Client: One glutamate on a strand of my target, a cupin domain-containing protein from Rhodoligotrophos, pairs with two arginines of my antibody Fv at once.

The target is: MGIITLDRHAPDSPKPEADRPGKVISGNPTNITWNFTEHEDGRLVSGMWESEVGKWEASFPEWEFCHIISGEVIITVGNKATTYRAGDAFVMEPGLVCTWEVTQKLLKHYVILAPKG

The starting design is: VH: QVQLVQSGAEVKKPGSSVKVSCKVSGGDFSKYVINWVRQAPGQGLEWMGRIMINFGKTNYAQKFQGRVTITADESTSTAYMELSSLRSEDTAVYYCARYRLFSKLVIWGQGTMVTVSS VL: DIQMTQSPSSLSASVGDRVTITCQASQDVGLYLNWYQHKPGKAPNLLISDIRLTRTGVPSRFSGSGSGTHFTFTISSLQPEDIATYYCQHAYPLKPWTFGQGTKLEIK

Computed backbone of the complex, before any changes:
Amino acid sequence: MGIITLDRHAPDSPKPEADRPGKVISGNPTNITWNFTEHEDGRLVSGMWESEVGKWEASFPEWEFCHIISGEVIITVGNKATTYRAGDAFVMEPGLVCTWEVTQKLLKHYVILAPKG
Amino acid sequence: QVQLVQSGAEVKKPGSSVKVSCKVSGGDFSKYVINWVRQAPGQGLEWMGRIMINFGKTNYAQKFQGRVTITADESTSTAYMELSSLRSEDTAVYYCARYRLFSKLVIWGQGTMVTVSS
Amino acid sequence: DIQMTQSPSSLSASVGDRVTITCQASQDVGLYLNWYQHKPGKAPNLLISDIRLTRTGVPSRFSGSGSGTHFTFTISSLQPEDIATYYCQHAYPLKPWTFGQGTKLEIK
């Protein structure tokens, strides 16, 4: 039906996709995406994302909600660093440029909405 | 890792059609957006269209509307671009490219030379 | 559709020169602005995504800047292997991709 459970261990879970950030500063951050839902011709997606320890330059052209399930990340915007841990939630507004430093293997829920035009 | 392998070079007569294939290995084919781009000799890169495989939705550049058809076969993980009513101006290298809306990574096929000669 | 106007159309420079290419979009593209290098017989090569993020393996002499509708691509010290045609391109969600007309770069 009308409910989609975000359970990456379920037999019907989406196929995980591994990737690496393009501009790595340190470590060897491999990340894995489980993309559970797609709506609005792919403009609206939700799922789970996991990253190994590492630091990289990141940009976020889309609106993104994050809920940290486990691990730790430091996000730096300009000179201002903020640490997020399990149970924390935040929104990255479109156009954000920052660094991400995963200090403990990170797992999050996400919702991403691309601009319409 | 994800790789895109295109079909081989083709020589075609004016007025005929060509169908170029783009086989994707690795990854989750149904989640991809496959774009088609060409370059004619002495010309720039030119976007022809795309297919959003999971939605079965296509978009075509206005210049090619009515002559181009982009399709995908999920059972073989292969995308296709068919261009009809070929002219000598359609002589070009044709590329497929895999893109996801929320990824910075674009992966290109090796290109397919299509020559249209009278 | 979003139009991309690139300048200049061709450029001749010496090894070691600073090279600048500009690109104008007909509307705001957010961060969805890329720079490609294209050499004959090869697939297009994405050098810079999201205006300024250089891709893995891209030399530090390549950089991008700009915002809104005006963007700049710079090679700080031109090398012989940088002979190519360079394109700006937008990837705004759900809109047709558009490439600039290209800048053919030659060594004097």

Consultant: That is target E17, met by heavy R98 and R100, numbering sequentially along each chain. Residues marked heavy or light are the antibody's, and the rest are the target's. Every structure and every shift in binding here is computed, with no measurement to confirm it.

Client: Heavy F102 rests against R43, V45, E62, I112 and A114. Light L31 touches P61 and G95, light D50 hydrogen-bonds to S59, and light Y92 lies against P115 and G117. How does a variant with heavy F102L and light L31I, D50A and Y92N fare?

Consultant: Far worse in the prediction, with no reliable pose. Leucine may underfill the phenylalanine's partly hydrophobic site, though any of the substitutions could contribute.

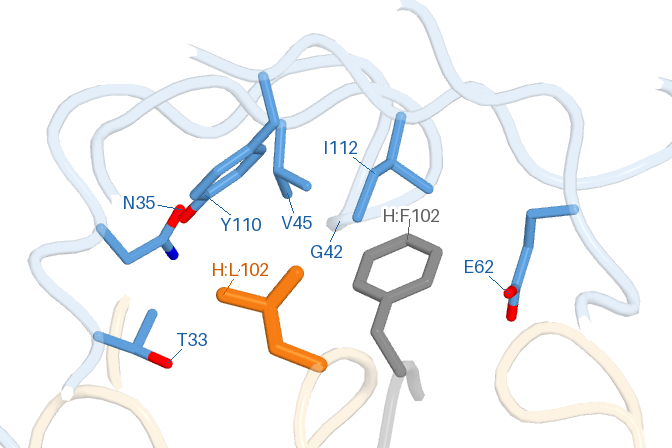
Heavy F102L is shown near V45, E62 and I112, with the old side chain gray, the new orange and target residues blue. Here and below, any dashes link polar atoms that lie close in one sampled model; only those that persist from model to model count as bonds in the text.

Client: Light R55 grazes G22. Does light R55K, with light D50E and Y92V and heavy R100K at the contacts just described, make association less stable?

Consultant: Yes, it is predicted to be less stable. Heavy K100 keeps the E17 salt bridge but not the packing. Light E50 retains S59 and adds P61, while light V92 only skims G117. Preserving charge apparently does not make up for looser packing.

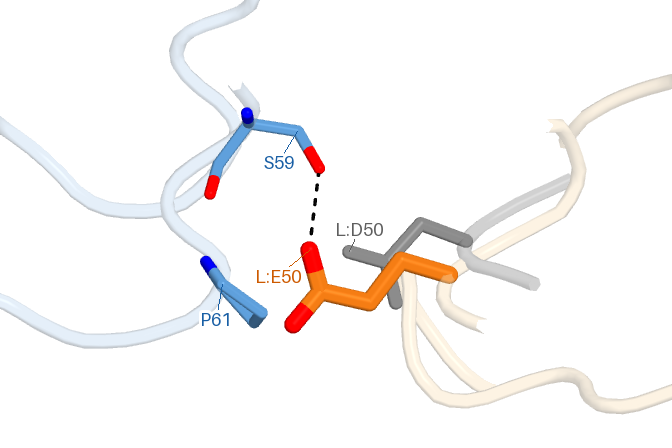
Light D50E is shown with S59 and P61.

Client: Heavy K31 brushes P14, N35 and E38. Light Y32 lies against P61, E62 and P115, hydrogen-bonding to E62. Do heavy K31E and F102W with light L31I and Y32D lose or gain affinity?

Consultant: They lose a great deal of predicted affinity, and no dependable pose emerges. The new carboxylates would probably repel E38 and E62, and tryptophan may be too bulky.

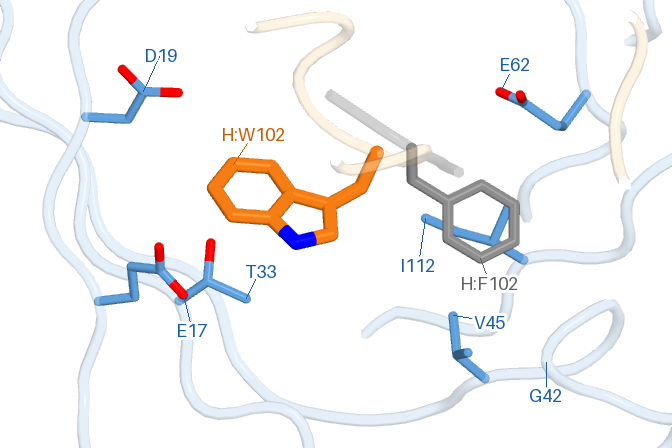
Heavy F102W is overlaid on the earlier pose near V45, E62 and I112.

Client: Heavy F55 covers E38, D41 and G42, heavy K57 pairs with D41, and light L53 skims E57, A58 and S59. What do heavy F55V and K57F with light D50Y and L53Y do to affinity?

Consultant: They lower it sharply in the model, leaving the pose uncertain. Removing a ring and a positive charge from the acidic stretch around D41 could be costly, as could crowding S59 with tyrosines.

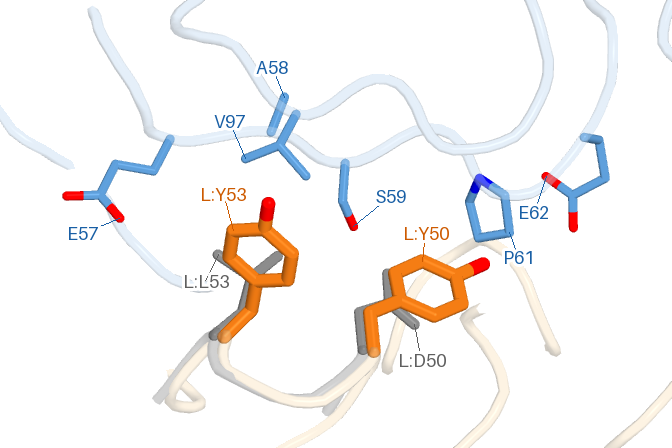
Light L53Y and D50Y are overlaid on the earlier pose near E57, A58, S59 and P61.

Client: Heavy N54 hydrogen-bonds to E38, and light R52 just reaches V97. If we make heavy N54K and light R52S, do we lose affinity?

Consultant: No, predicted affinity is about the same. The lysine lies against E38 without a salt bridge, and the serine has no lasting contact, which suggests an even trade. The starting sequence remains the working design.

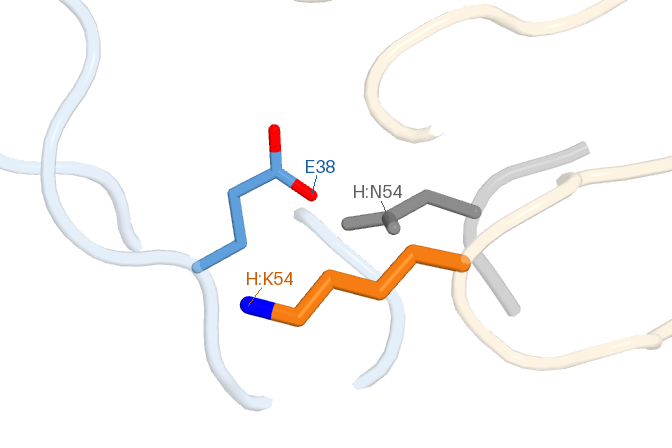
Heavy N54K is shown with E38.

Client: Heavy L105 is in light contact with D19, as light R55 is with G22. How does a variant with heavy L105K and light R55G compare?

Consultant: It is predicted to fare better and becomes the working design. The lysine packs against D19, forms a salt bridge with it and hydrogen-bonds to the R20 backbone. Light D50 and L53 settle against P61 and S59. Charge matching plausibly helps, but the glycine may also make room.

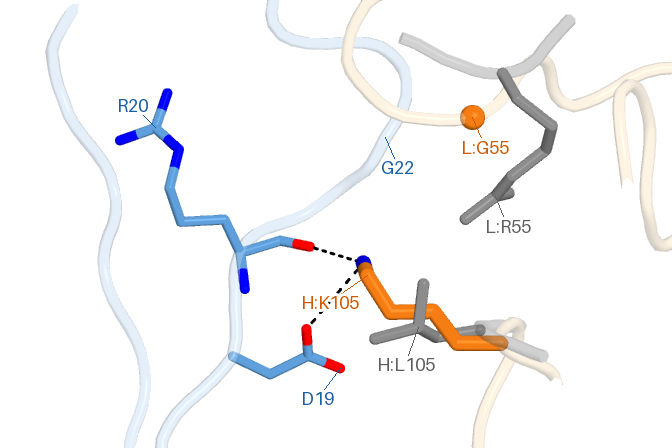
Heavy L105K and light R55G are shown with D19, R20 and G22.

Client: Heavy G27 makes a backbone hydrogen bond to K15, and heavy F55 now also covers H39. Light T56 grazes P21 and G22, and light L94 meets D41 and R43. Do heavy G27L and F55V with light T56H and L94I destabilize association?

Consultant: Yes, the modelled association is less stable. Heavy L27 adds packing on K15, light H56 hydrogen-bonds to R20, and light I94 shifts to G42 and R43. However, heavy V55 falls short of the target and heavy K105 leaves D19, losses that probably outweigh the gains.

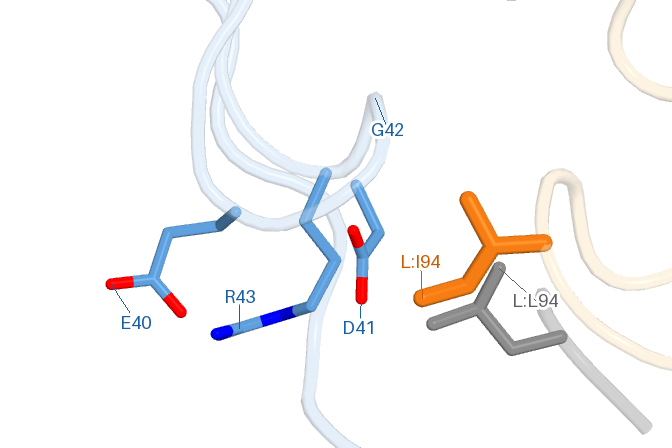
Light L94I is shown with D41, G42 and R43.

Client: Heavy M52 touches D41, heavy N54 still bonds to E38, heavy S103 brushes D19, and light A91 has no stable contact. Is affinity lost or gained with heavy M52I, N54K and S103A plus light A91G?

Consultant: The prediction is a gain, and all four carry forward. Heavy I52 stays on D41, the two small residues remain clear of the target, and heavy K54 and K31 both form salt bridges with E38, although heavy K105 loses its bridge to D19. Since N54K appeared earlier in a neutral variant, any benefit from it seems to depend on its surroundings.

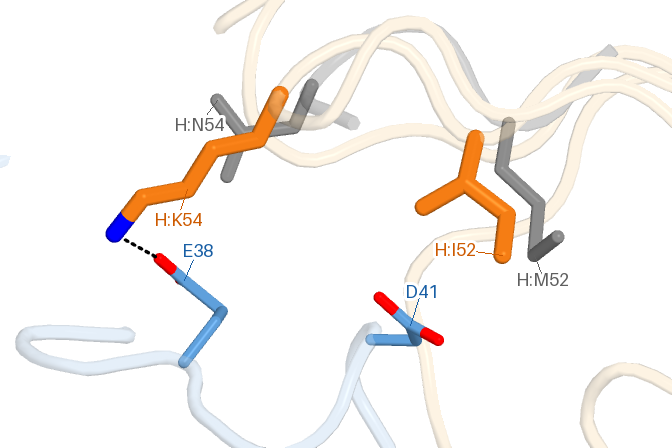
Heavy N54K and M52I are shown with E38 and D41.

Client: Heavy Y32 hydrogen-bonds to E17, while heavy Y99 makes no regular contact. Light R52 skims K23 and V97, and light Y92 now only skims P115 and G117. What do heavy Y32D and Y99S with light R52S and Y92D do to affinity?

Consultant: They raise predicted affinity, giving a new working design. Light S52 makes a backbone hydrogen bond to K23, but the other three have no persistent contact, and the salt bridge from heavy K57 to D41 disappears. The contacts do not explain this gain well.

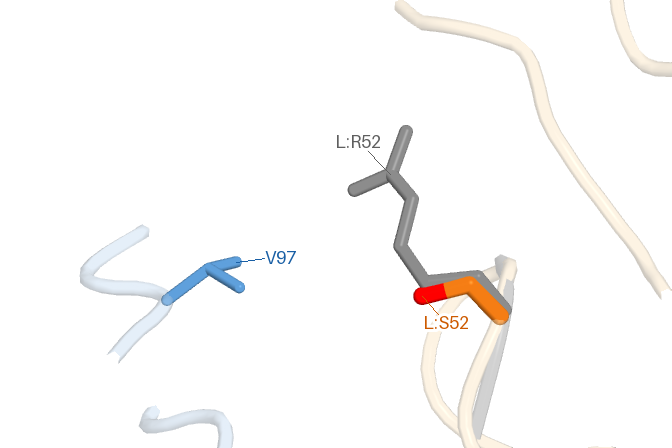
Light R52S is shown with V97.

Client: Heavy F102 keeps its original partners. Light L31 touches P61, G95 and V97, light Y32 holds P61 and E62, and light L94 meets G42 and R43. With heavy F102N and light L31D, Y32L and L94P, do we lose affinity?

Consultant: Yes, computed affinity falls steeply, and the antibody cannot be placed with confidence. Polar side chains probably suit the hydrophobic surfaces at V45, I112 and V97 poorly, and leucine cannot hydrogen-bond to E62 as tyrosine does.

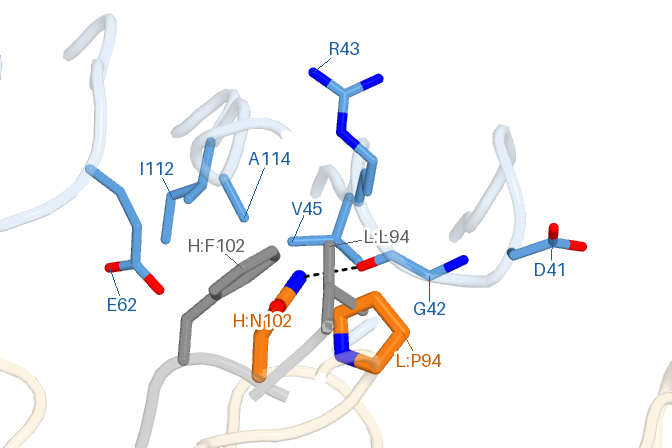
Heavy F102N and light L94P are shown near G42, R43, V45 and I112.

Client: Heavy R98 and R100 pair with E17, light Y32 bonds to E62, and light G55 grazes G22. How does a variant with heavy R98L and R100V and light Y32F and G55R fare?

Consultant: It is expected to fare much worse. Both arginine bridges to E17 vanish, and light F32, lacking the hydroxyl, keeps only P61. Light R55 gains a salt bridge with D19, apparently too little to compensate.

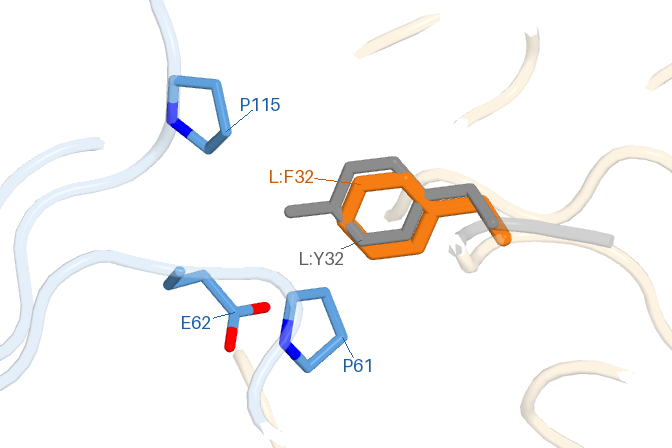
Light Y32F is shown with P61, E62 and P115.

Client: Heavy D28 sits at the edge of P14 and K15. Does heavy D28F, with light G55L beside G22, make association less stable?

Consultant: Yes, much less stable in the model. The phenylalanine packs against K15, P16 and E17, and the leucine against G22. Yet heavy K31 and K54 lose hydrogen bonds to the F36 and E38 backbone. Added bulk at the rim may push the antibody out of position.

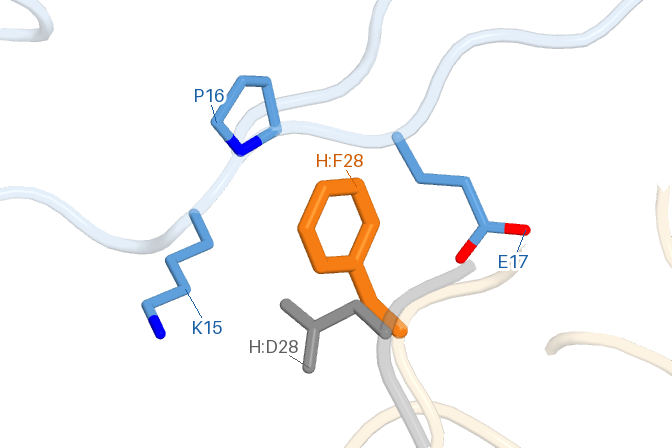
Heavy D28F is shown with K15, P16 and E17, with the old binder overlaid on the new pose.

Client: Heavy R100 holds E17, heavy L101 touches G42 and V45, heavy K105 rests on D19, and light L31 on P61, G95 and V97. Do heavy R100K, L101I and K105I with light L31R lose or gain affinity?

Consultant: They lose predicted affinity. Each position keeps its partners, heavy I105 adds A18 and R20, and light R31 bonds to S59. But heavy K104 loses its bond to the S59 backbone, and heavy D32 comes close to the like charge of E17. These shifts may be responsible, though no single cause is clear.

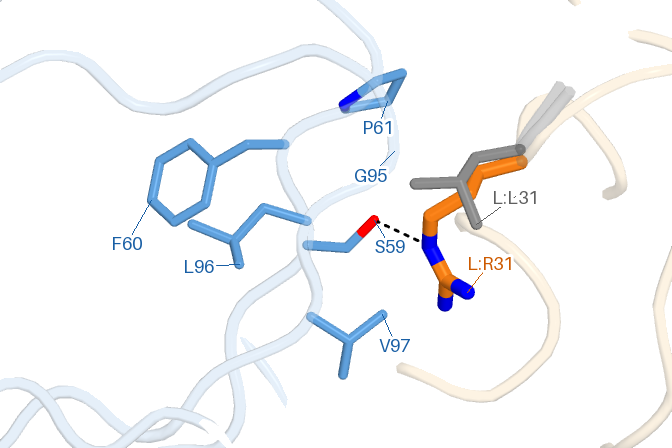
Light L31R is shown with S59, P61, G95 and V97.

Client: Light L53 now lies along E57, A58 and S59, and light L31 is unchanged. What do light L31F and L53F do to affinity?

Consultant: Nothing meaningful, as predicted affinity holds steady. Light F53 adds K23 and V97, while light F31 gives up V97. Both sites seem to tolerate a ring, but the working design keeps its leucines.

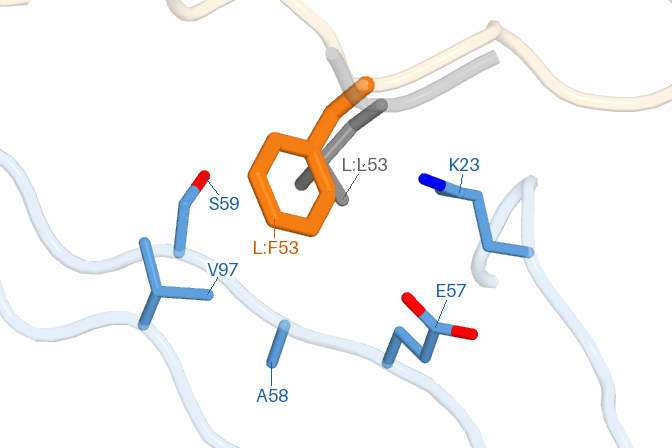
Light L53F is shown with K23, E57, A58, S59 and V97.

Client: Which design is best overall?

Consultant: The working design, which is predicted to bind far better than the start, with a confidently modelled interface. It carries heavy Y32D, M52I, N54K, Y99S, S103A and L105K, and light R52S, R55G, A91G and Y92D.

Its sequence is: VH: QVQLVQSGAEVKKPGSSVKVSCKVSGGDFSKDVINWVRQAPGQGLEWMGRIIIKFGKTNYAQKFQGRVTITADESTSTAYMELSSLRSEDTAVYYCARSRLFAKKVIWGQGTMVTVSS VL: DIQMTQSPSSLSASVGDRVTITCQASQDVGLYLNWYQHKPGKAPNLLISDISLTGTGVPSRFSGSGSGTHFTFTISSLQPEDIATYYCQHGDPLKPWTFGQGTKLEIK

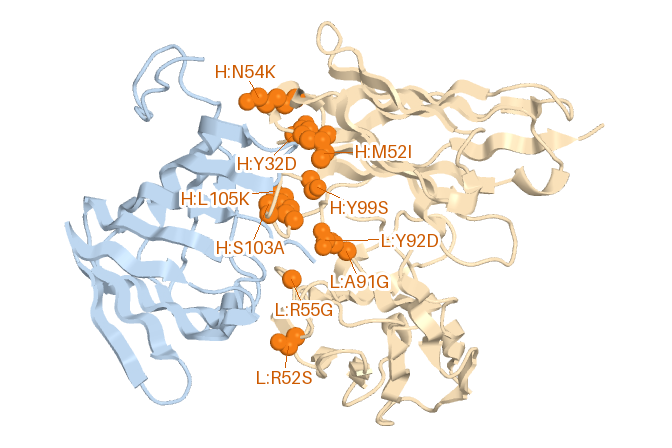
The final complex shows the target in pale blue, the binder in pale orange and changed side chains as orange spheres.

Client: What does this target want from a binder?

Consultant: The predictions favor positive side chains facing its acids: arginines at heavy 98 and 100 for E17, lysines at heavy 31 and 54 for E38, and lysine at heavy 105 beside D19. They favor phenylalanine at heavy 102 against V45 and I112, and at heavy 55 over E38 to D41. The light chain does best with tyrosine at 32 for E62, aspartate at 50 for S59, and hydrophobic residues at 31 and 53.

Substitutions always come in groups here, so individual roles remain inferences. With that caution, the predictions argue against replacing heavy F102 or F55, stripping the charges around E17, pointing carboxylates at E38 or E62, and adding bulk at heavy 28 together with light 55.